Our target is a LytTR family DNA-binding domain-containing protein from Bacillus cytotoxicus, and the sequence here may be a single domain of it. The site is broad, taking in the edge of a beta strand, a neighbouring helix rich in aromatic residues, and a patch toward the C-terminus.

Target sequence: MMKILNSNTLSANFRKKIDRWKKIPILLKISYGEEKKATLEFDSYSEQEILDFFEHYIFNLEENAFYGIQAEGIEKGILKKVLFEDILYFEAIQEKVFFYTCNSAYQLKMRLYEVQEIHPMFIRINKSITVNIFSVNKVLPSLNGRLMIELSDGQELEVSRRFSKDFKEYLER

We start from a 63-residue minibinder with one strand and three helices.

Starting sequence: KKVKIELTPKEVKRLLFFLFPDISDGEANEDEIKLAKKLIKAFSDNMSEFEANIFEKQIEKFQ

The predicted pose of the binder on its target:
């Protein structure tokens, strides 16, 4: 289903290995202090595989990031690693693709249609925009079969009529 | 003998991001779904309402 940049292909295969062997903790504990935390406990002979998964995908996140060229400000032109979870949406402007966090804009050396194939969290909402679904706070109906979405930073984006059906079906899958 | 992993709320969301494709595609097993349900319930205050609803809705369709 999903084709990922070279580093991300390993992520999909690794998840299937974990699903087969070491995916299930024997204990989950939630602790409440200054910061809420979850503790997962595993009873496994293959300790290294569990540690490798968390090190590569949860703690270091090298598999769930894009490298973008910062588009504005004093760091303009500098290549930056940007985690998927920090990206609000992608936009095609003319023949370039940009993506945005709450603080900055970055140019991505990738076509918009390629972004849609990287991870199911990236959903096209109109001709020029693909959104990170986890950056969406609200979905509201709009006129003529369109939708309006509000992002986590308060921005509003329109889901065009052409994409509204696919977007709704994604939400219901 | 036992391996303990401690996760922050941000890291819990990252783990959910890894589980979401399999849950969405119906390839997650029962134990992964159970884990996801417990984490979503415990960390719902660390998510947007929309975010939590998407996870819960997807899980319910495969249970």
């Amino acid at each position: 289903m999903m084709k990922i940049l070279n580093s991300n292909t390993l992520s999909a295969n690794f998840r299937k290995k974990i699903d087969r062997w070491k995916k299930i903790p024997i204990l989950l504990k939630i602790s409440y202090g200054e910061e809420k935390k979850a503790t997962l406990e595993f009873d496994s002979y293959s300790e290294q595989e569990i540690l490798d998964f968390f090190e590569h995908y949860i703690f270091n996140l090298e598999e769930n990031a894009f490298y973008g060229i910062q588009a504005e400000g004093i760091e303009k032109g500098i290549l930056k690693k940007v985690l998927f979870e920090d990206i609000l949406y992608f936009e095609a402007i003319q023949e370039k693709v940009f993506f945005y966090t709450c603080n900055s804009a970055y140019q991505l050396k990738m076509r918009l249609y390629e972004v849609q194939e990287i991870h199911p969290m990236f959903i096209r909402i109109n001709k020029s925009i693909t959104v990170n679904i986890f950056s969406v706070n609200k979905v509201l109906p709009s006129l003529n079969g369109r939708l309006m979405i509000e992002l986590s930073d308060g921005q509003e984006l329109e889901v065009s009529r052409r994409f509204s059906k696919d977007f709704k079906e994604y939400l219901e899958r | 003998k036992k391996v303990k992993i401690e996760l922050t709320p941000k890291e819990v969301k990252r783990l959910l991001f890894f589980l979401f494709p399999d849950i969405s595609d119906g390839e997650a097993n029962e134990d992964e779904i159970k884990l996801a349900k417990k984490l979503i319930k415990a960390f719902s205050d660390n998510m947007s309402e929309f975010e939590a609803n998407i996870f819960e809705k997807q899980i319910e369709k495969f249970q």

The binder's strand pairs with the target's backbone at Ala38, Leu40 and Phe42. Its first helix runs from target Ile58 toward Phe134, its second lies against target Leu28 and Ile30, and its third covers the target surface around Ile133. Every structure and every effect on binding that follows is computed, and none has been measured. We compare each trial with the current lead, initially the starting design.

## Trial 1

L7F + D25G + F55A gives a large predicted loss, and the binder cannot be placed reliably. In the current lead, Leu7 on the strand nestles against target Leu40, Phe54 and Phe59, while binder Phe55 meets target Phe134. Binder Asp25 has no consistent partner. Crowding at position 7 or removing the ring at 55 could be responsible.

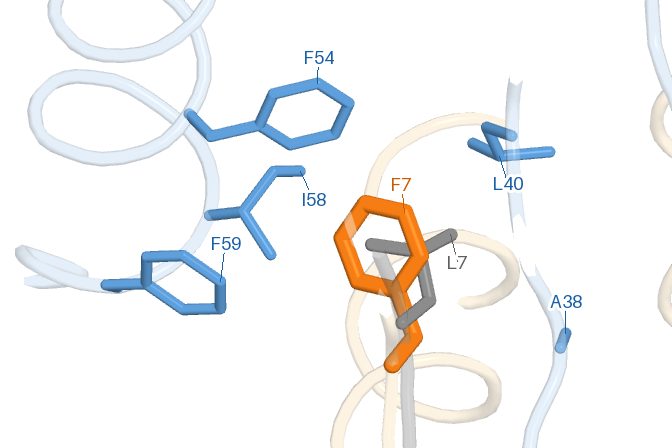
L7F, with the old side chain in gray, the new one in orange, and target residues including Leu40, Phe54 and Phe59 in blue. The close-ups each come from a single predicted structure, whose polar contacts are dashed; the text goes by what most predictions agree on, which may be fewer bonds.

## Trial 2

With V3T + L7M + L35R, predicted binding is greatly reduced, and the bound arrangement is uncertain. Beforehand, binder Val3 rests on target Glu47 and Ile50, and binder Leu35, in the second helix, grazes target Leu40. Polar groups may suit these largely nonpolar surroundings poorly, though we cannot separate that from the more flexible methionine at binder position 7.

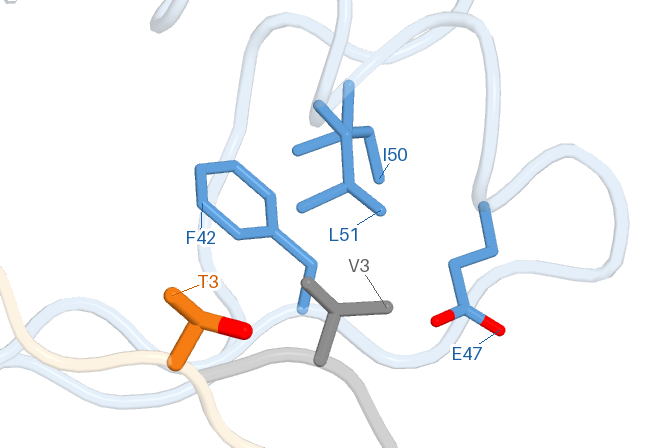
V3T, overlaid on the earlier pose, near target Phe42, Glu47 and Ile50.

## Trial 3

E27A + S48P leaves predicted binding essentially unchanged. Both mutations lie in binder loops: position 27 has no lasting contact either way, and proline gives up only the serine's faint touch on target Val136 and Asn137. Binder Lys10 also loses its salt bridge to target Glu85, without evident cost. We keep the starting design.

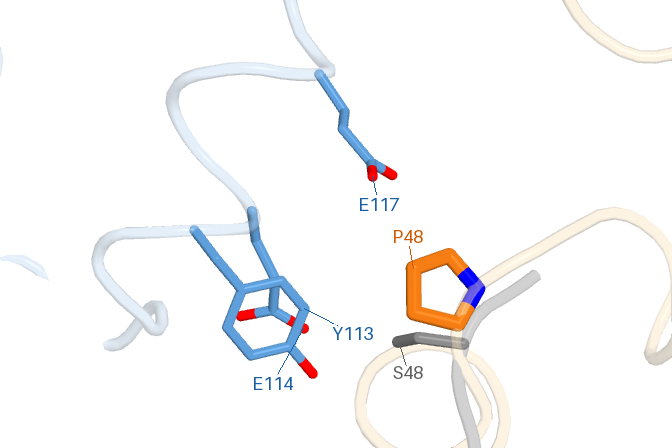
S48P, with the old binder overlaid on the new pose and target Tyr113, Glu114 and Glu117 drawn.

## Trial 4

After F62E, the modelled interaction is about as strong as before, and the mutation is not kept. Neither side chain, at the end of the third helix, engages the target steadily, which probably explains why a charge can replace an aromatic ring.

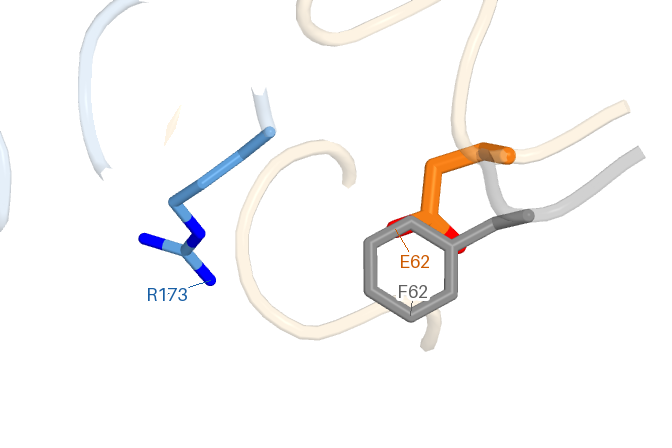
F62E and target Arg173.

## Trial 5

L35W brings no clear predicted gain or loss. Where the binder's leucine only brushes target Leu40, tryptophan reaches target Ile26 and Leu28. There seems to be room for a large ring, but the added contact brings no advantage, so the current lead stands.

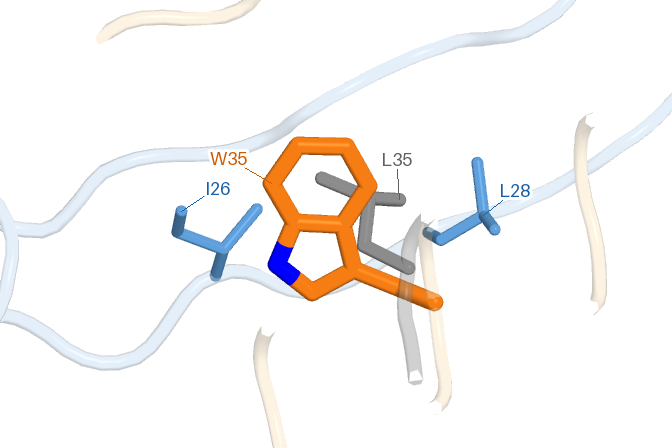
L35W beside target Ile26 and Leu28, with the old binder overlaid on the new pose.

## Trial 6

E11F is predicted to weaken binding. Glu11, in the binder's first helix, lies against target Ile58 and Phe59. Those neighbours are hydrophobic, but a rigid ring may not fit where glutamate's slimmer chain does. The variant has no dependable pose in which to check that.

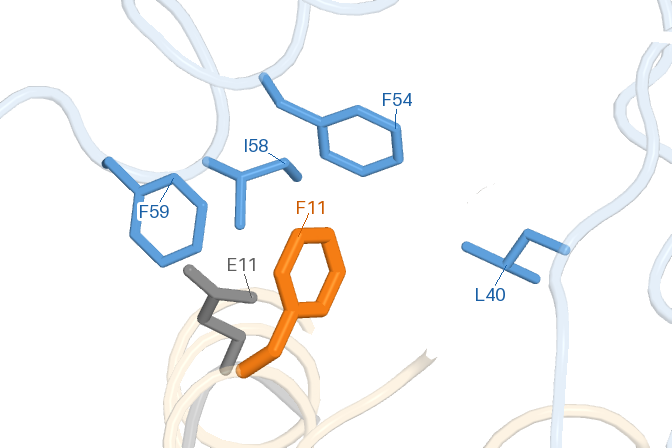
E11F among target Leu40, Phe54, Ile58 and Phe59.

## Trial 7

With F43S, the modelled interaction gets weaker. Phe43, in the binder's second helix, covers target Ile30, Lys36, Lys37 and Ala38, and serine holds none of them. Hydrogen bonds from binder Ala42 and Asn46 to target Lys36 vanish too, suggesting that the ring both buries surface and positions its neighbours.

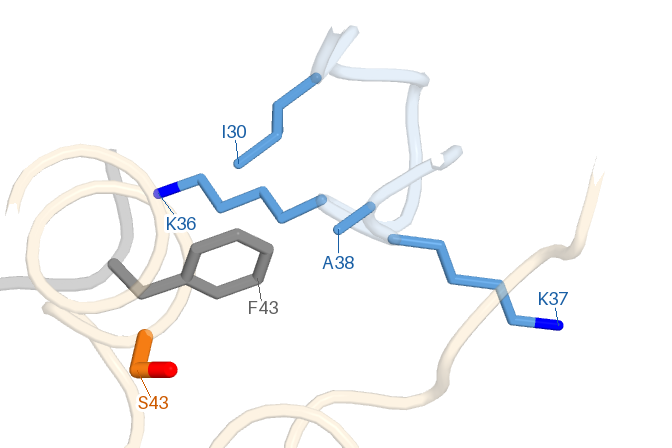
F43S facing target Ile30, Lys36, Lys37 and Ala38.

## Trial 8

For I5R + A42L, predicted binding is reduced, and the binder's placement becomes doubtful. Its strand residue Ile5 normally sits against target Phe42 and Phe54, where burying a charge would likely be costly. Binder Ala42 lies against target Ile30, so the bulkier leucine might also contribute.

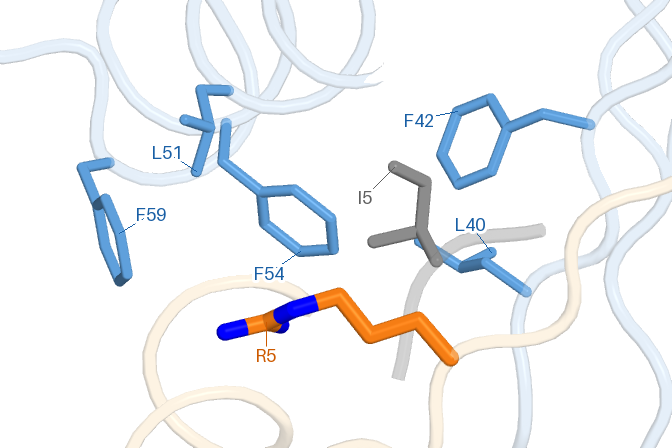
I5R near target Leu40, Phe42, Phe54 and Phe59.

## Trial 9

F17R + A42E produces a predicted gain, and this becomes the current lead. In the first helix, Arg17 retains contact with target Phe134 but lets go of target Glu85 and Met121. Binder Glu42 preserves alanine's contact with target Ile30 and its backbone hydrogen bond to target Lys36. These local contacts do not explain the gain, although farther away, binder Lys61 now hydrogen bonds to the backbone of target Arg173.

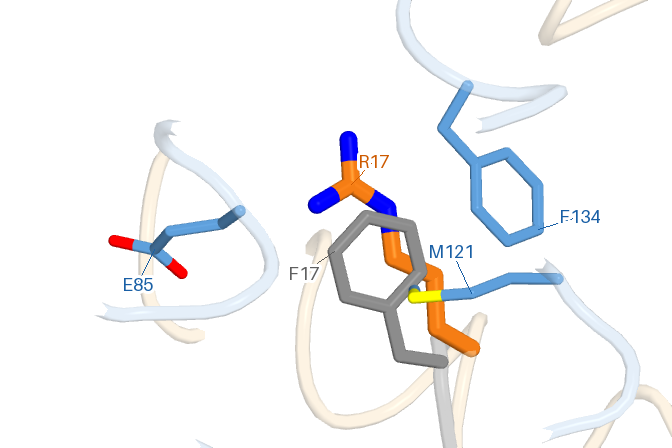
F17R with target Glu85, Met121 and Phe134.

## Trial 10

E27F + E32P + E42L is predicted to weaken binding sharply. Binder Phe27 finds target Ile18, and binder Leu42 keeps glutamate's contacts while removing its charge. Binder Pro32 loses a light touch on target Trp21 and Ile24, and its neighbours Asp31 and Leu35 come away from target Ile24 and Pro25. Proline may disturb the second helix, but its effect is not isolated.

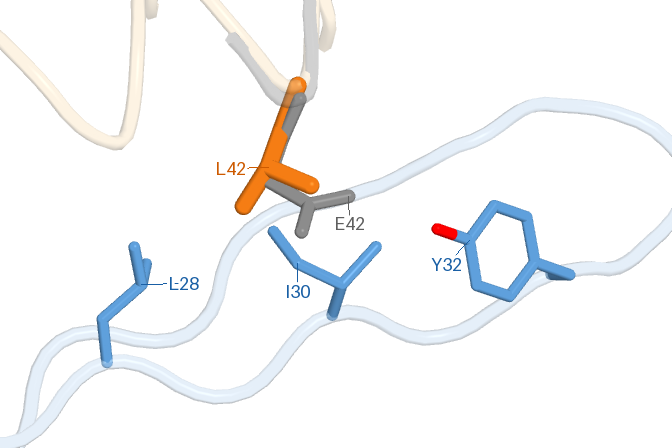
E42L beside target Leu28, Ile30 and Tyr32.

## Trial 11

The modelled interaction gets much weaker with P9E + S48E + Q58E. Glu9, at the start of the first helix, puts a negative charge close to target Glu35. In the third helix, Glu58 loses glutamine's packing and hydrogen bond with target Arg173, while binder Glu48 finds no partner. Both repulsion and the lost attachment are plausible causes.

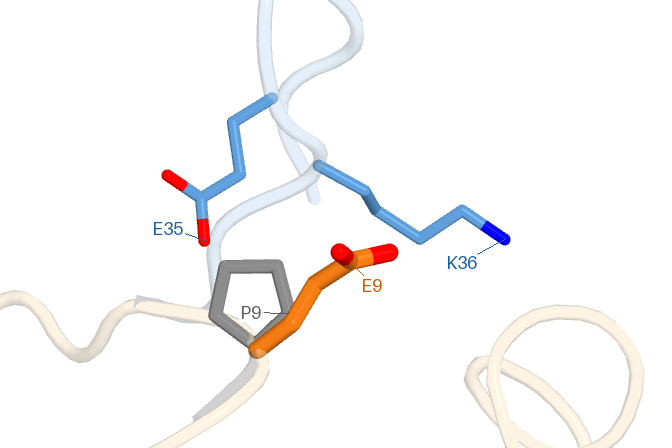
P9E near target Glu35 and Lys36, with the old binder overlaid on the new pose.

## Trial 12

L7V makes little difference to predicted binding, so leucine stays. Valine keeps the backbone hydrogen bond to target Ala38 and still touches target Phe54, though it falls short of target Leu40 and Phe59. A smaller aliphatic side chain appears sufficient here when the strand remains paired.

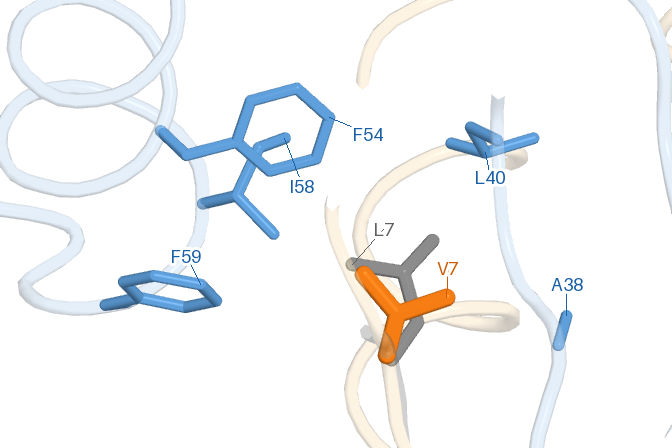
L7V with target Ala38, Leu40, Phe54 and Phe59.

## Trial 13

L15Y + F20L + E51L results in a large predicted loss. In the first helix, Tyr15 keeps target Ile58 but trades target Phe53 for Leu40 and Phe54. Binder Leu20 loses the contact with target Phe134, which binder Leu51 maintains. Burying tyrosine's hydroxyl or removing an aromatic partner for target Phe134 might account for the result.

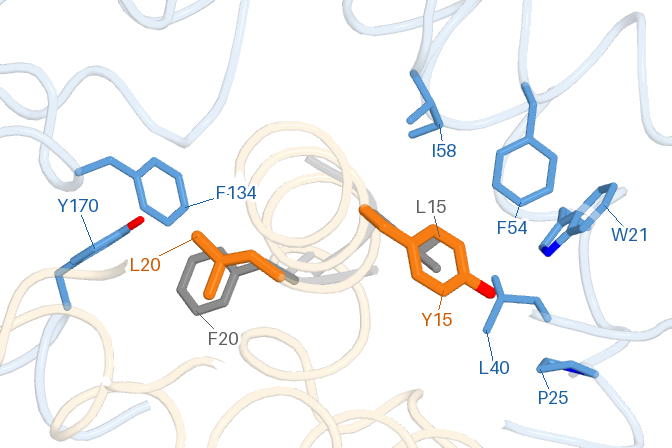
L15Y + F20L, with target residues including Leu40, Phe54, Ile58 and Phe134.

## Trial 14

With V3A, predicted binding is effectively unchanged, and we retain valine. Alanine still pairs with the backbone of target Phe42 and touches target Glu47 and Ile50. At this end of the strand, backbone pairing may matter more than side-chain bulk.

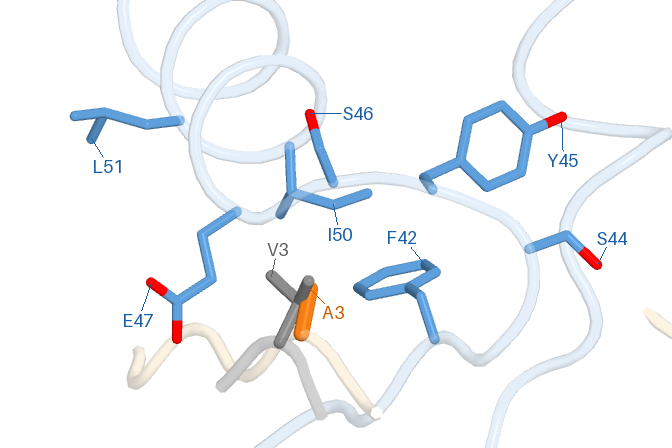
V3A alongside target Phe42, Glu47 and Ile50.

## Trial 15

Q58R is predicted to strengthen binding, and we carry it forward. The binder's glutamine hydrogen bonds to the backbone of target Arg173. Arginine instead reaches the backbone of target Tyr170 and Leu171, while still lying against Arg173. Its guanidinium group suits the exposed carbonyls at a helix end, which apparently outweighs having two positive charges close together.

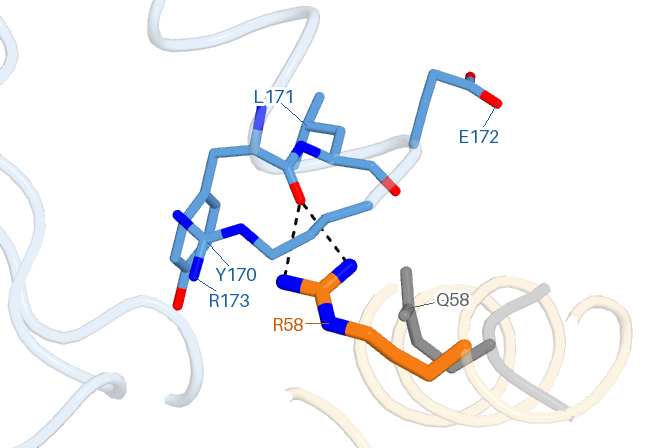
Q58R with target Tyr170, Leu171, Glu172 and Arg173.

## Trial 16

For E32Q + F50I + K61R, predicted binding is improved, and all three join the current lead. Binder Gln32 turns a packing contact with target Trp21 into a hydrogen bond to its backbone. Binder Arg61 bonds to the backbone of target Arg173, where lysine uses target Glu172. Binder Ile50 keeps target Val136 and Asn137 but gives up target Ile133, Val139 and Leu171. The new hydrogen bonds may help, but no single mutation can take the credit.

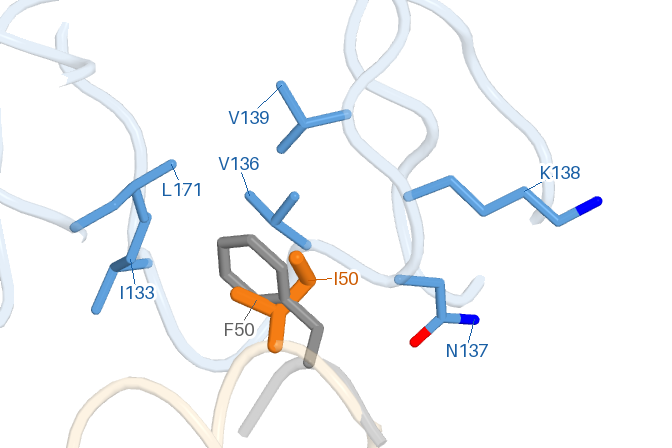
F50I near target Ile133, Val136, Asn137, Val139 and Leu171.

## Trial 17

R17Y + E42K + F55Y gives a predicted loss. Binder Tyr17 adds contacts with target Glu85, His119 and Met121, and binder Tyr55 stays on target Phe134. Binder Lys42, however, loses glutamate's packing on target Ile30 and its hydrogen bonds to target Tyr32 and Lys36. Reversing the charge beside a target lysine is a reasonable suspect, though it is not tested alone.

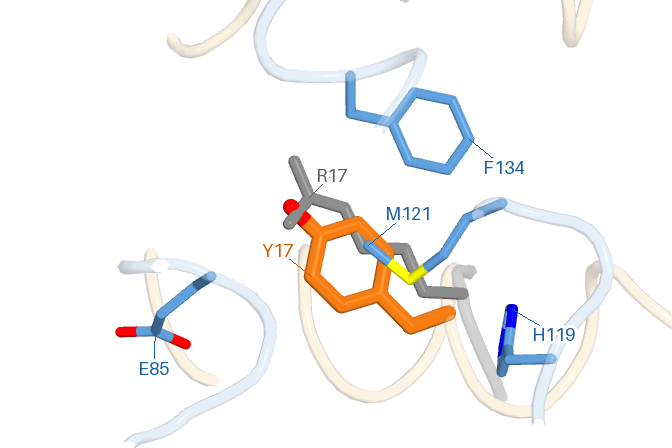
R17Y with target Glu85, His119, Met121 and Phe134.

## Trial 18

With P9Y + R14W + R58V, the modelled interaction gets far weaker, and no trustworthy arrangement emerges. In the current lead, binder Arg14 hydrogen bonds to the backbone of target Ile58 and Phe59 and forms a salt bridge with target Glu85. Tryptophan is unlikely to reproduce that network, and valine's side chain cannot replace binder Arg58's hydrogen bond to target Tyr170. Tyrosine also adds bulk where binder Pro9 meets target Glu35 and Lys36. Any of these could contribute.

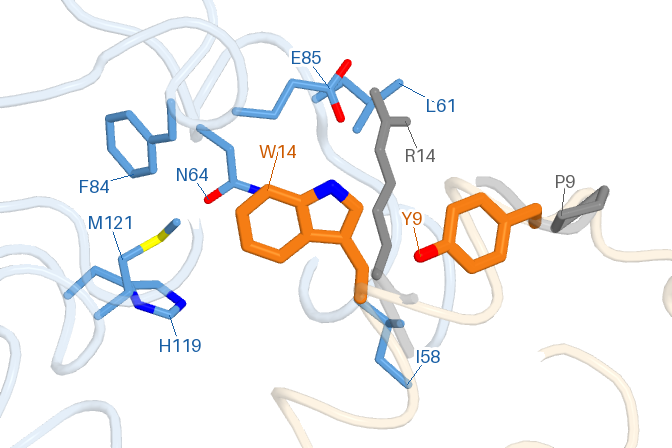
P9Y + R14W, with target residues including Ile58, Leu61 and Glu85.

## Trial 19

N29M reduces predicted binding. The asparagine in this binder loop has no regular partner, and methionine only skims target Lys22. Elsewhere, new salt bridges appear, but binder Phe20 leaves target Pro120 and Phe134, and binder Arg14 loses its bond to target Phe59. The local contacts offer no explanation, so the effect may be indirect, through the loop's shape.

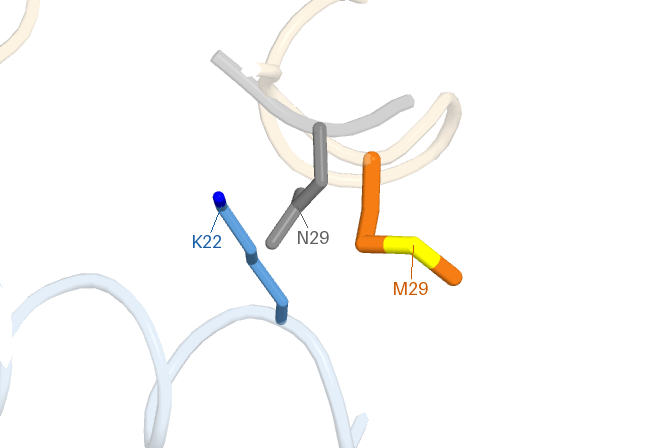
N29M near target Lys22, with the old binder overlaid on the new pose.

## What this target wants

The best design comes from trial 16 and carries F17R + E32Q + A42E + F50I + Q58R + K61R. Its predicted binding is greatly improved over the start, and its interface is modelled with confidence.

Final sequence: KKVKIELTPKEVKRLLRFLFPDISDGEANEDQIKLAKKLIKEFSDNMSEIEANIFEKRIERFQ

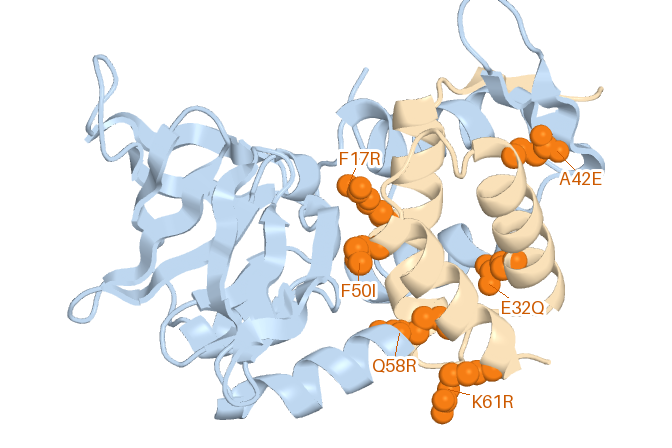
The whole final complex, with the target in pale blue, the binder in pale orange, and side chains that differ from the start as orange spheres.

The predictions favor a binder strand paired with the target's edge through positions 3, 5 and 7, carrying modest aliphatic side chains. Alanine at 3 and valine at 7 are each tolerated. They also favor phenylalanine over serine at binder position 43, covering target Ile30 and Ala38, and arginine at binder position 58, bonding to the end of the target's last helix. Single mutations support both choices.

Evidence from combined mutations is less direct. It favors keeping binder Arg14 between target Glu85 and the backbone around target Ile58, aromatic rings at binder positions 20 and 55 against target Phe134, and binder Glu42 beside target Tyr32 and Lys36. Binder Arg17, Gln32, Ile50 and Arg61 each arrive as part of a predicted gain, with Gln32 and Arg61 offering hydrogen bonds to the target's backbone.

The predictions argue against phenylalanine at binder position 11 and methionine at 29. More tentatively, they discourage a charge at 5, a large ring at 7, an acid at 9 or 58, proline at 32, and leucine or lysine at 42. Overall, they favor a snug nonpolar contact surface, bordered by polar side chains that can reach the target's exposed backbone.